The target was a DUF4326 domain-containing protein from Candidatus Chloroploca.

Target sequence: MGQHRRITVVHQRAITAQPGDHYIGRPSPLGNPFVIGRDGTRAEVIARYRTWLQTHVAAGPGNRVYDELQRLRARAHQHPLRLVCWCAPLPCHGDVIAEVLRDGMPGSK

Starting nanobody, numbered sequentially along the chain: QVQLQESGGGLVQPGGSLRLSCAASGSISSFQAMGWYRQPPGKQREWVATIYSGGFLDYADSVKGRFAISRDNAKNTVYLQMNDLKPEDTAVYYCNAFRNGRASWGQGTQVTVSS

Predicted starting complex, target first:
């Protein structure tokens, strides 16, 4: 009731696609550029993704990452949102995206 | 807030090279990320490359293999080496720096790639 709209992270193969589902894997603007193993452990990759995402958010409008997040934020305020990836239910970059969408973005209005 | 000043832009033929510099008014060692964006004529600003505090690098697909970002903490400067330049690389190039949830921007330097 005082809750944010539900934002969930789901695996591509665990669902039948629906209008309003939003793919967050590569090559989409929100795809994780870091690779588990090559760029660290799962936790380290997620922390790198967090900084990466925050950098683009702070850069503001006119970059593809910010613009995509703003679109998702607008939809999430009105409807439940499913972020579709290849990694759920394991911890992943989708959890970071959901966190940013719930917590707000600089310059978003 | 740090002041950033880009330099090194200019006119170059396709296939040529340029090195852009971004000089900061203070220490760059505390920034979580520094990077380059560009704005082609009549288009939105687009991301080019980022260097993170841990030394990790990331590039837009359109510049991978041709551009290299680096930094020199002693000179408080970030560089963008641009090789094999193409007409589509024509843009105003902006440096930015990210720290504590805030981005600082330079005023930009023009790069023109024309045959």
């Amino acid at each position: 009731m005082g809750q944010h709209r539900r934002i969930t992270v789901v695996h591509q193969r665990a669902i039948t696609a629906q209008p309003g589902d939003h793919y967050i894997g590569r090559p989409s603007p929100l795809g994780n550029p870091f690779v588990i193993g090559r760029d660290g452990t799962r936790a380290e990759v997620i922390a790198r993704y967090r900084t990466w995402l925050q950098t683009h958010v702070a850069a503001g409008p006119g970059n593809r990452v910010y613009d995509e997040l703003q679109r998702l934020r607008a939809r999430a305020h009105q409807h439940p949102l499913r972020l579709v990836c290849w990694c759920a239910p394991l911890p992943c970059h989708g959890d970071v995206i959901a966190e940013v969408l719930r917590d707000g973005m600089p310059g978003s209005k | 807030q740090v002041q950033l000043q880009e330099s090194g832009g200019g006119l170059v033929q396709p296939g040529g090279s340029l090195r852009l510099s971004c000089a900061a008014s203070g220490s760059i060692s505390s920034f979580q990320a520094m990077g380059w964006y560009r704005q082609p004529p009549g288009k939105q600003r687009e991301w080019v490359a980022t260097i993170y505090s841990g030394g990790f690098l990331d590039y837009a697909d359109s510049v991978k293999g041709r551009f290299a970002i680096s930094r020199d903490n002693a000179k408080n400067t970030v560089y963008l080496q641009m090789n094999d330049l193409k007409p589509e690389d024509t843009a105003v190039y902006y440096c930015n720096a990210f720290r504590n949830g805030r981005a600082s921007w330079g005023q930009g330097t023009q790069v023109t790639v024309s045959s």

All structures and outcomes described here came from computational prediction, not measurement, and real binding may differ.

With D58→R, predicted binding deteriorated versus the template, which at this stage was the starting nanobody. The edit exchanged a short acidic side chain in the binder's CDR2 for a long basic one. Neither version settled into a dependable position on the target, so no particular contact could explain the decline. The edit was dropped.

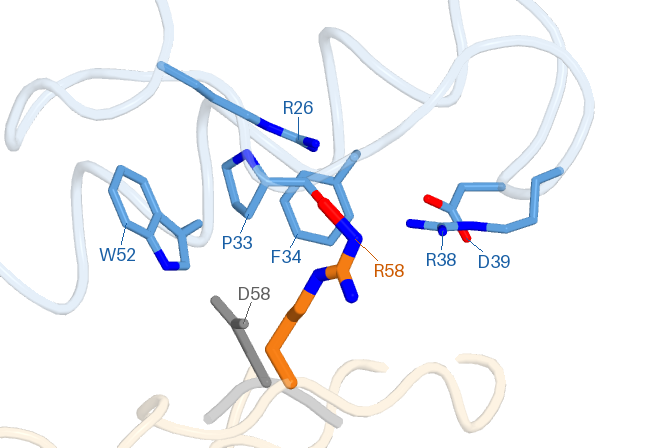
D58→R near target R26, P33, F34 and W52, with the old side chain in gray, the new one in orange and target residues in blue. These views use one predicted model apiece and draw its polar contacts as dashes; the text counts only contacts that most of the models share.

The expected consequence of A33→V was weakened binding. Valine added branched, nonpolar bulk to the binder's CDR1, but the placement of the nanobody remained uncertain and the cause was unclear. A33 was retained.

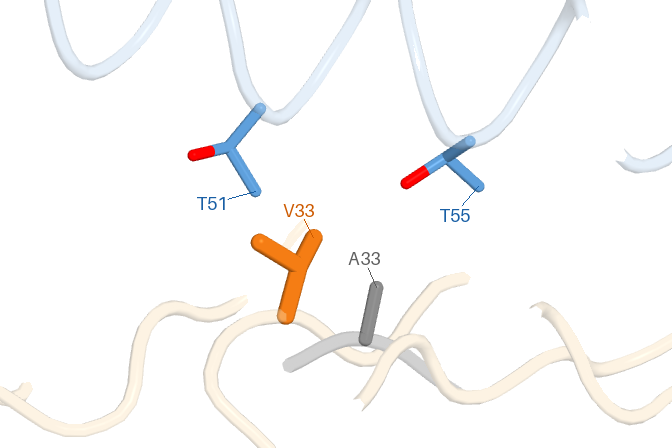
A33→V beside target T51 and T55.

The A33→F + G101→S candidate's modelled grip on the target was looser than the template's. It put an aromatic ring into CDR1 and replaced a flexible CDR3 glycine with a small polar residue. No reliable interface emerged to show which change mattered, and neither was kept.

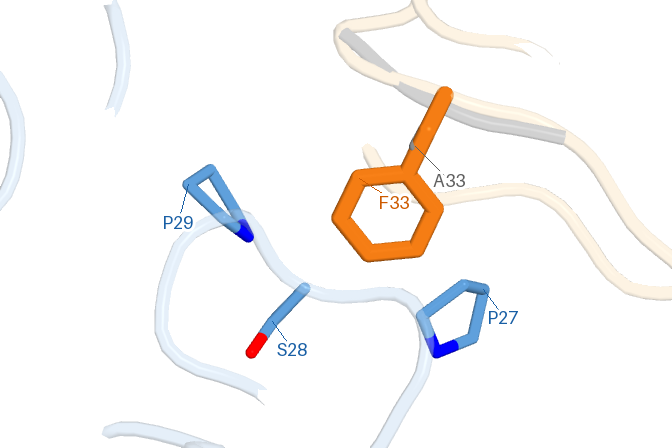
A33→F near target P27, S28 and P29, with the old binder laid onto the new pose.

A103→N meant a probable impairment in predicted binding. In the binder's CDR3, a methyl group gave way to a larger amide capable of hydrogen bonding. With the binding arrangement unresolved both before and after, the loss had no structural explanation. The template stayed as it was.

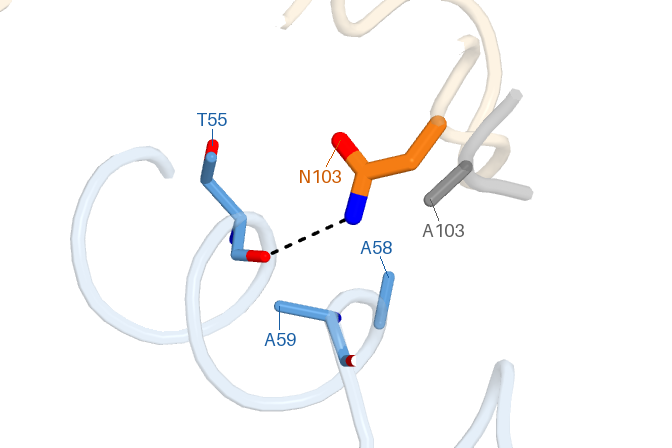
A103→N alongside target T55, A58 and A59.

If Y52→N + A103→L were introduced, binding was expected to weaken. The pair removed an aromatic ring from CDR2 while adding hydrophobic bulk to CDR3. Again there were no trustworthy contacts to separate their effects, and both were discarded.

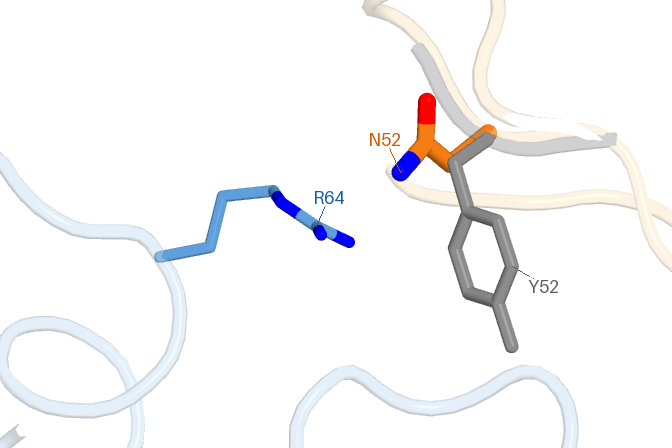
Y52→N near target R64, with the old binder laid onto the new pose.

The G101→S candidate, set against the template, was predicted to be a roughly equivalent binder. It still lacked a well-defined position on the target and was not adopted. Because serine alone made little difference, phenylalanine at binder position 33 became the likelier cause of the earlier A33→F + G101→S decline.

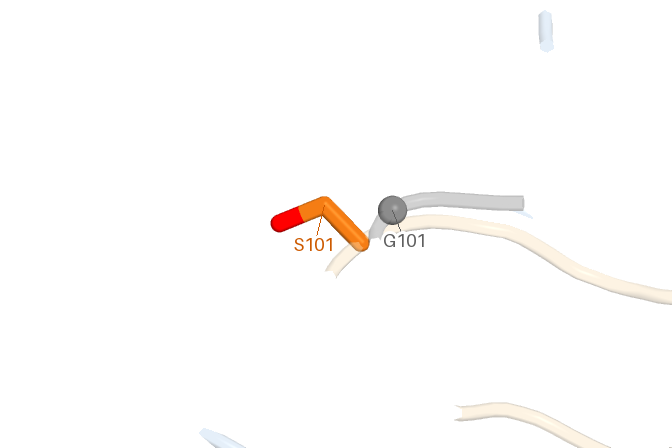
G101→S, with no target residue close enough to be drawn.

With D58→G + G101→I, predicted binding improved over the template. A credible complex now appeared, in which the binder's G58 lay lightly against target F34 and its I101 grazed target A58. Removing the aspartate may have spared a charged group an awkward position beside an aromatic ring, and the need for room there would also fit the poor result with arginine. Isoleucine, for its part, offered a little nonpolar contact. Both contacts were marginal, however, and neither edit could be credited alone. The pair became part of the template.

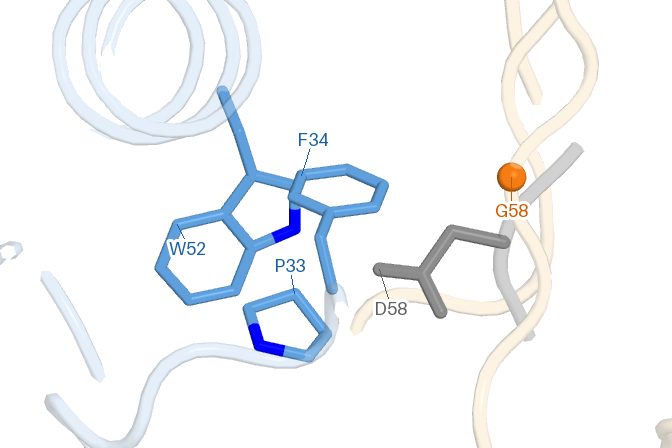
D58→G facing target P33, F34 and W52.

The computed consequence of F98→T was greatly strengthened binding. In the binder's CDR3, the phenylalanine had rested against target T51, Q54, T55 and A58, whereas the smaller threonine only brushed T55 and A58. The interface also shifted elsewhere. Binder framework residue Y37 came to lie against target N63, while binder Y52 left target F34 and binder R45 lost a main-chain hydrogen bond with target G62.

One reading was that the large ring had propped the nanobody against a helical surface with little room for it, and that threonine let the two proteins seat differently. A side chain could evidently make extensive contact and still not be the most favorable choice for its position. T98 was carried forward.

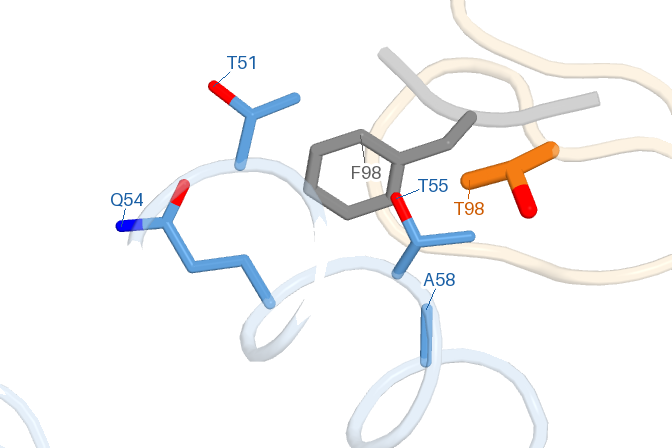
F98→T against target T51, Q54, T55 and A58.

The F56→L + L57→K candidate's predicted grip was far looser than the template's. In CDR2, the binder's F56 had nestled against target F34 and R48, and L57 had just reached F34. A phenyl ring can pair with another aromatic ring and present its face to an arginine, which leucine cannot reproduce. Lysine also brought positive charge toward a nonpolar patch. Either change might have contributed, but the candidate had no dependable binding arrangement to examine and was set aside.

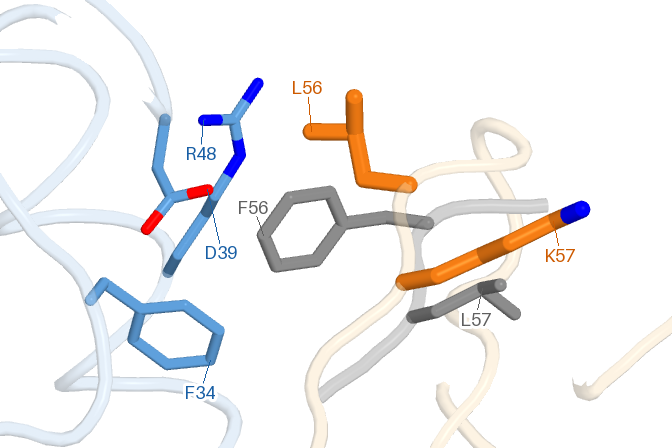
F56→L + L57→K near target F34, D39 and R48.

A103→Q amounted to a severe probable impairment in modelled binding. The binder's alanine had sat in light contact with target A58 and A59, both helical residues, and with glutamine the complex was no longer well defined. A longer polar side chain plausibly found neither space nor a hydrogen-bonding partner against these methyl groups. That inference agreed with the earlier declines involving asparagine and leucine, both larger than alanine, although leucine had not been tried alone. A103 stayed.

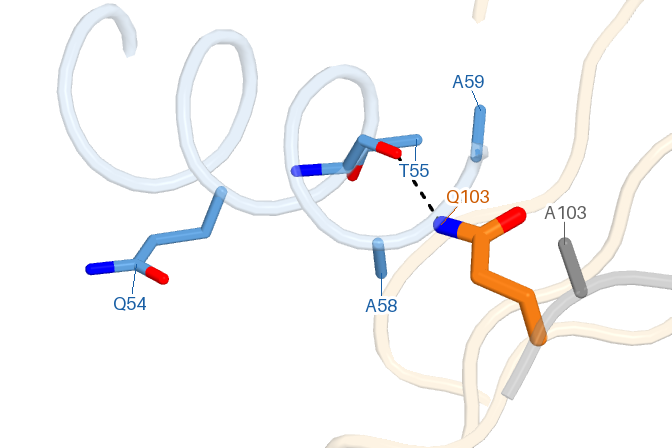
A103→Q beside target Q54, T55, A58 and A59.

If Y52→W + I101→F were introduced, binding was predicted to weaken sharply. The binder's Y52 had lain against target T51, and I101 had skimmed target A58. Both replacements were bulkier, and the model could no longer place the nanobody with confidence. Crowding at either site was possible. Since tryptophan and asparagine at position 52 had each come with a second edit, the case for tyrosine was only suggestive. The template was unchanged.

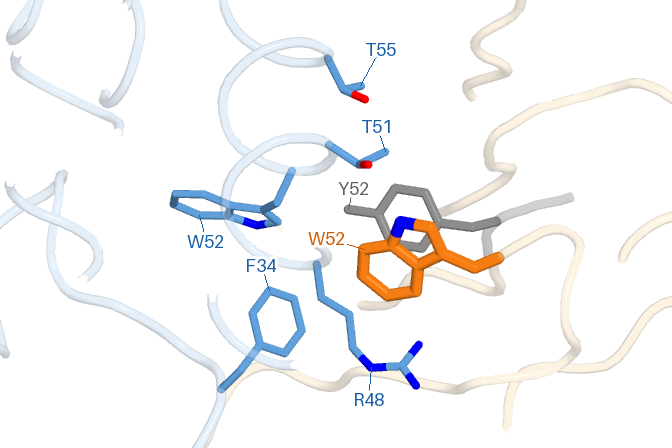
Y52→W among target F34, R48, T51, W52 and T55.

The N96→Y candidate, set against the template, was a much weaker binder in the prediction. Asparagine, at the base of the binder's CDR3, had made only glancing contact with target A59, yet substituting tyrosine left no reliable complex. The ring may have been too large for the gap beside the helix, or it may have disturbed the loop itself. A light contact was thus no guarantee of spare room, and N96 was kept.

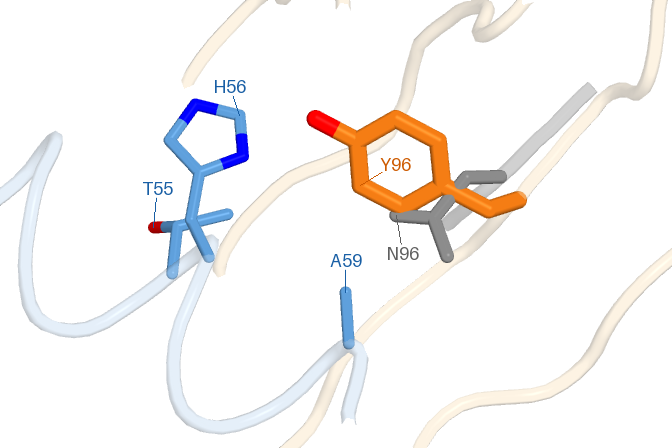
N96→Y near target T55, H56 and A59.

With F56→L + Y59→I, predicted binding deteriorated steeply versus the template. Both edits turned CDR2 aromatics into aliphatic residues, and the nanobody's placement became uncertain. The binder's F56 had engaged target F34 and R48, while Y59 had merely skirted target P33. The more substantial contact made F56 the likelier source of the loss, though the pair could not establish this. Neither edit was adopted.

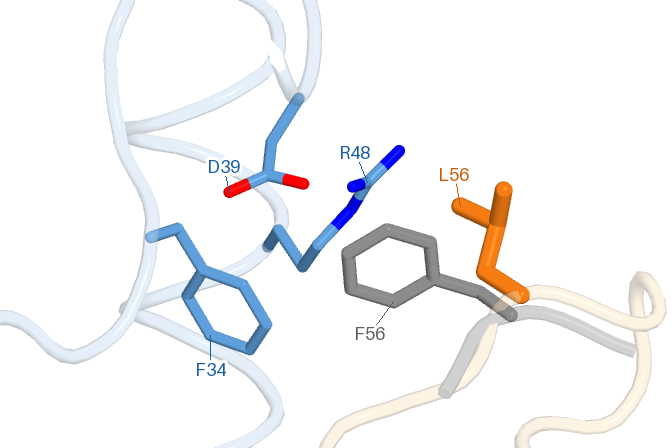
F56→L beside target F34, D39 and R48.

The expected consequence of A33→K + I101→Y was greatly weakened binding. The binder's A33 had been just within reach of target T55, and I101 of target A58, but no dependable contacts could be assigned after the edits. Lysine joined valine and phenylalanine as larger residues at position 33 in candidates that fared worse, suggesting a confined site. Both aromatic replacements at position 101 had also appeared in declining candidates, though never alone. The template stood.

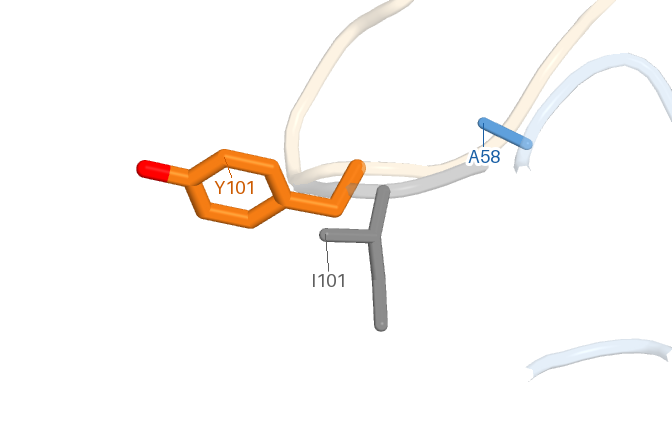
I101→Y near target A58, with the variant laid onto the earlier design's pose.

The F56→L + G58→S candidate's computed grip was much looser than the template's, and its position on the target was unresolved. Serine added a side chain where the binder's glycine had approached target F34, while leucine again removed the ring lying against target F34 and R48. Every candidate containing F56→L had now declined heavily, whatever its partner edit. This pointed to a need for the aromatic ring without proving it, and left the effect of serine unknown. Both edits were rejected.

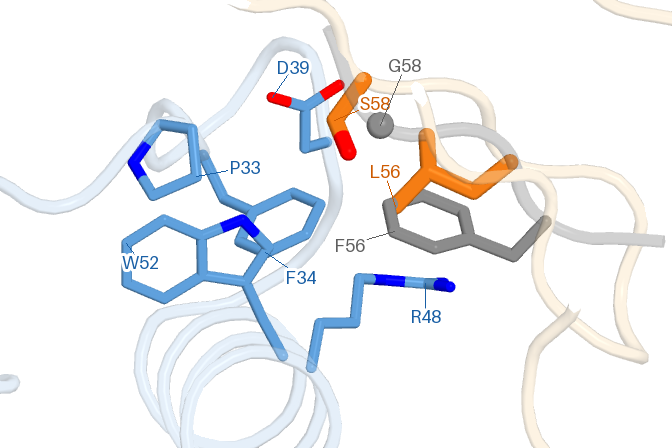
F56→L + G58→S near target P33, F34, R48 and W52.

T50→S + I101→N brought a probable improvement in predicted binding. Binder position 50, in CDR2, had no consistent target contact as either threonine or serine, so any effect there was presumably indirect. In CDR3, N101 preserved the light contact with target A58 and also grazed G107 and S108, in a loop near the target's C terminus. An amide might suit that polar, exposed edge better than isoleucine, but the contacts were faint and the edits were not tested separately. Both were carried forward.

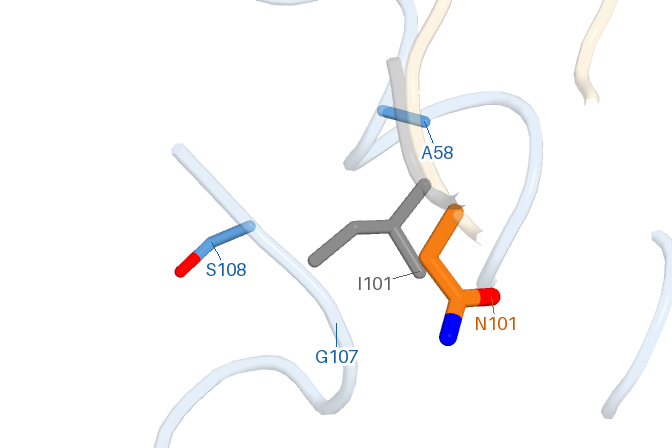
I101→N beside target A58, G107 and S108.

This candidate was the best overall. It differed from the starting nanobody by T50→S + D58→G + F98→T + G101→N and was predicted to bind far better, with moderate confidence in the modelled interface.

Final nanobody: QVQLQESGGGLVQPGGSLRLSCAASGSISSFQAMGWYRQPPGKQREWVASIYSGGFLGYADSVKGRFAISRDNAKNTVYLQMNDLKPEDTAVYYCNATRNNRASWGQGTQVTVSS

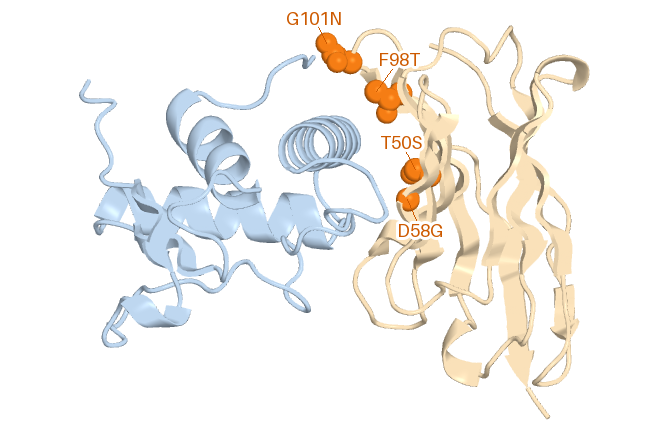
The whole final complex, with the target in pale blue, the binder in pale orange and the side chains that differ from the start as orange spheres.

The predictions favored a binder that covered the target's helical face and neighboring loops with aromatic side chains, many of them from the framework. Binder W47 lay against target P33, W52 and H56, binder Y37 against target H56 and N63, and binder W105 against target A59. From CDR2, Y52 met target T51 and W52, while F56 met target F34, R48 and T51.

Polar framework residues completed the interface. Binder R45 hydrogen-bonded to the backbone of target P61 and formed main-chain hydrogen bonds with target G62 and R64. Binder Q44 and E46 rested against that same R64, with Q44 also hydrogen-bonding to target D67. Binder D61 formed a salt bridge with target R26, although the nearby binder K64 was a possible source of repulsion. None of these framework positions was edited, so their roles rested on the modelled structure alone.

Between and beside the aromatic contacts, the predictions favored compact residues on the binder: alanine at 33 and 103, asparagine at 96 and, most clearly, threonine in place of phenylalanine at 98. Glycine at 58, serine at 50 and asparagine at 101 were supported only as parts of paired edits. The changes to avoid, by these predictions, were added bulk facing target T55, A58 and A59 and, less certainly, the loss of the binder's F56 ring beside target F34 and R48.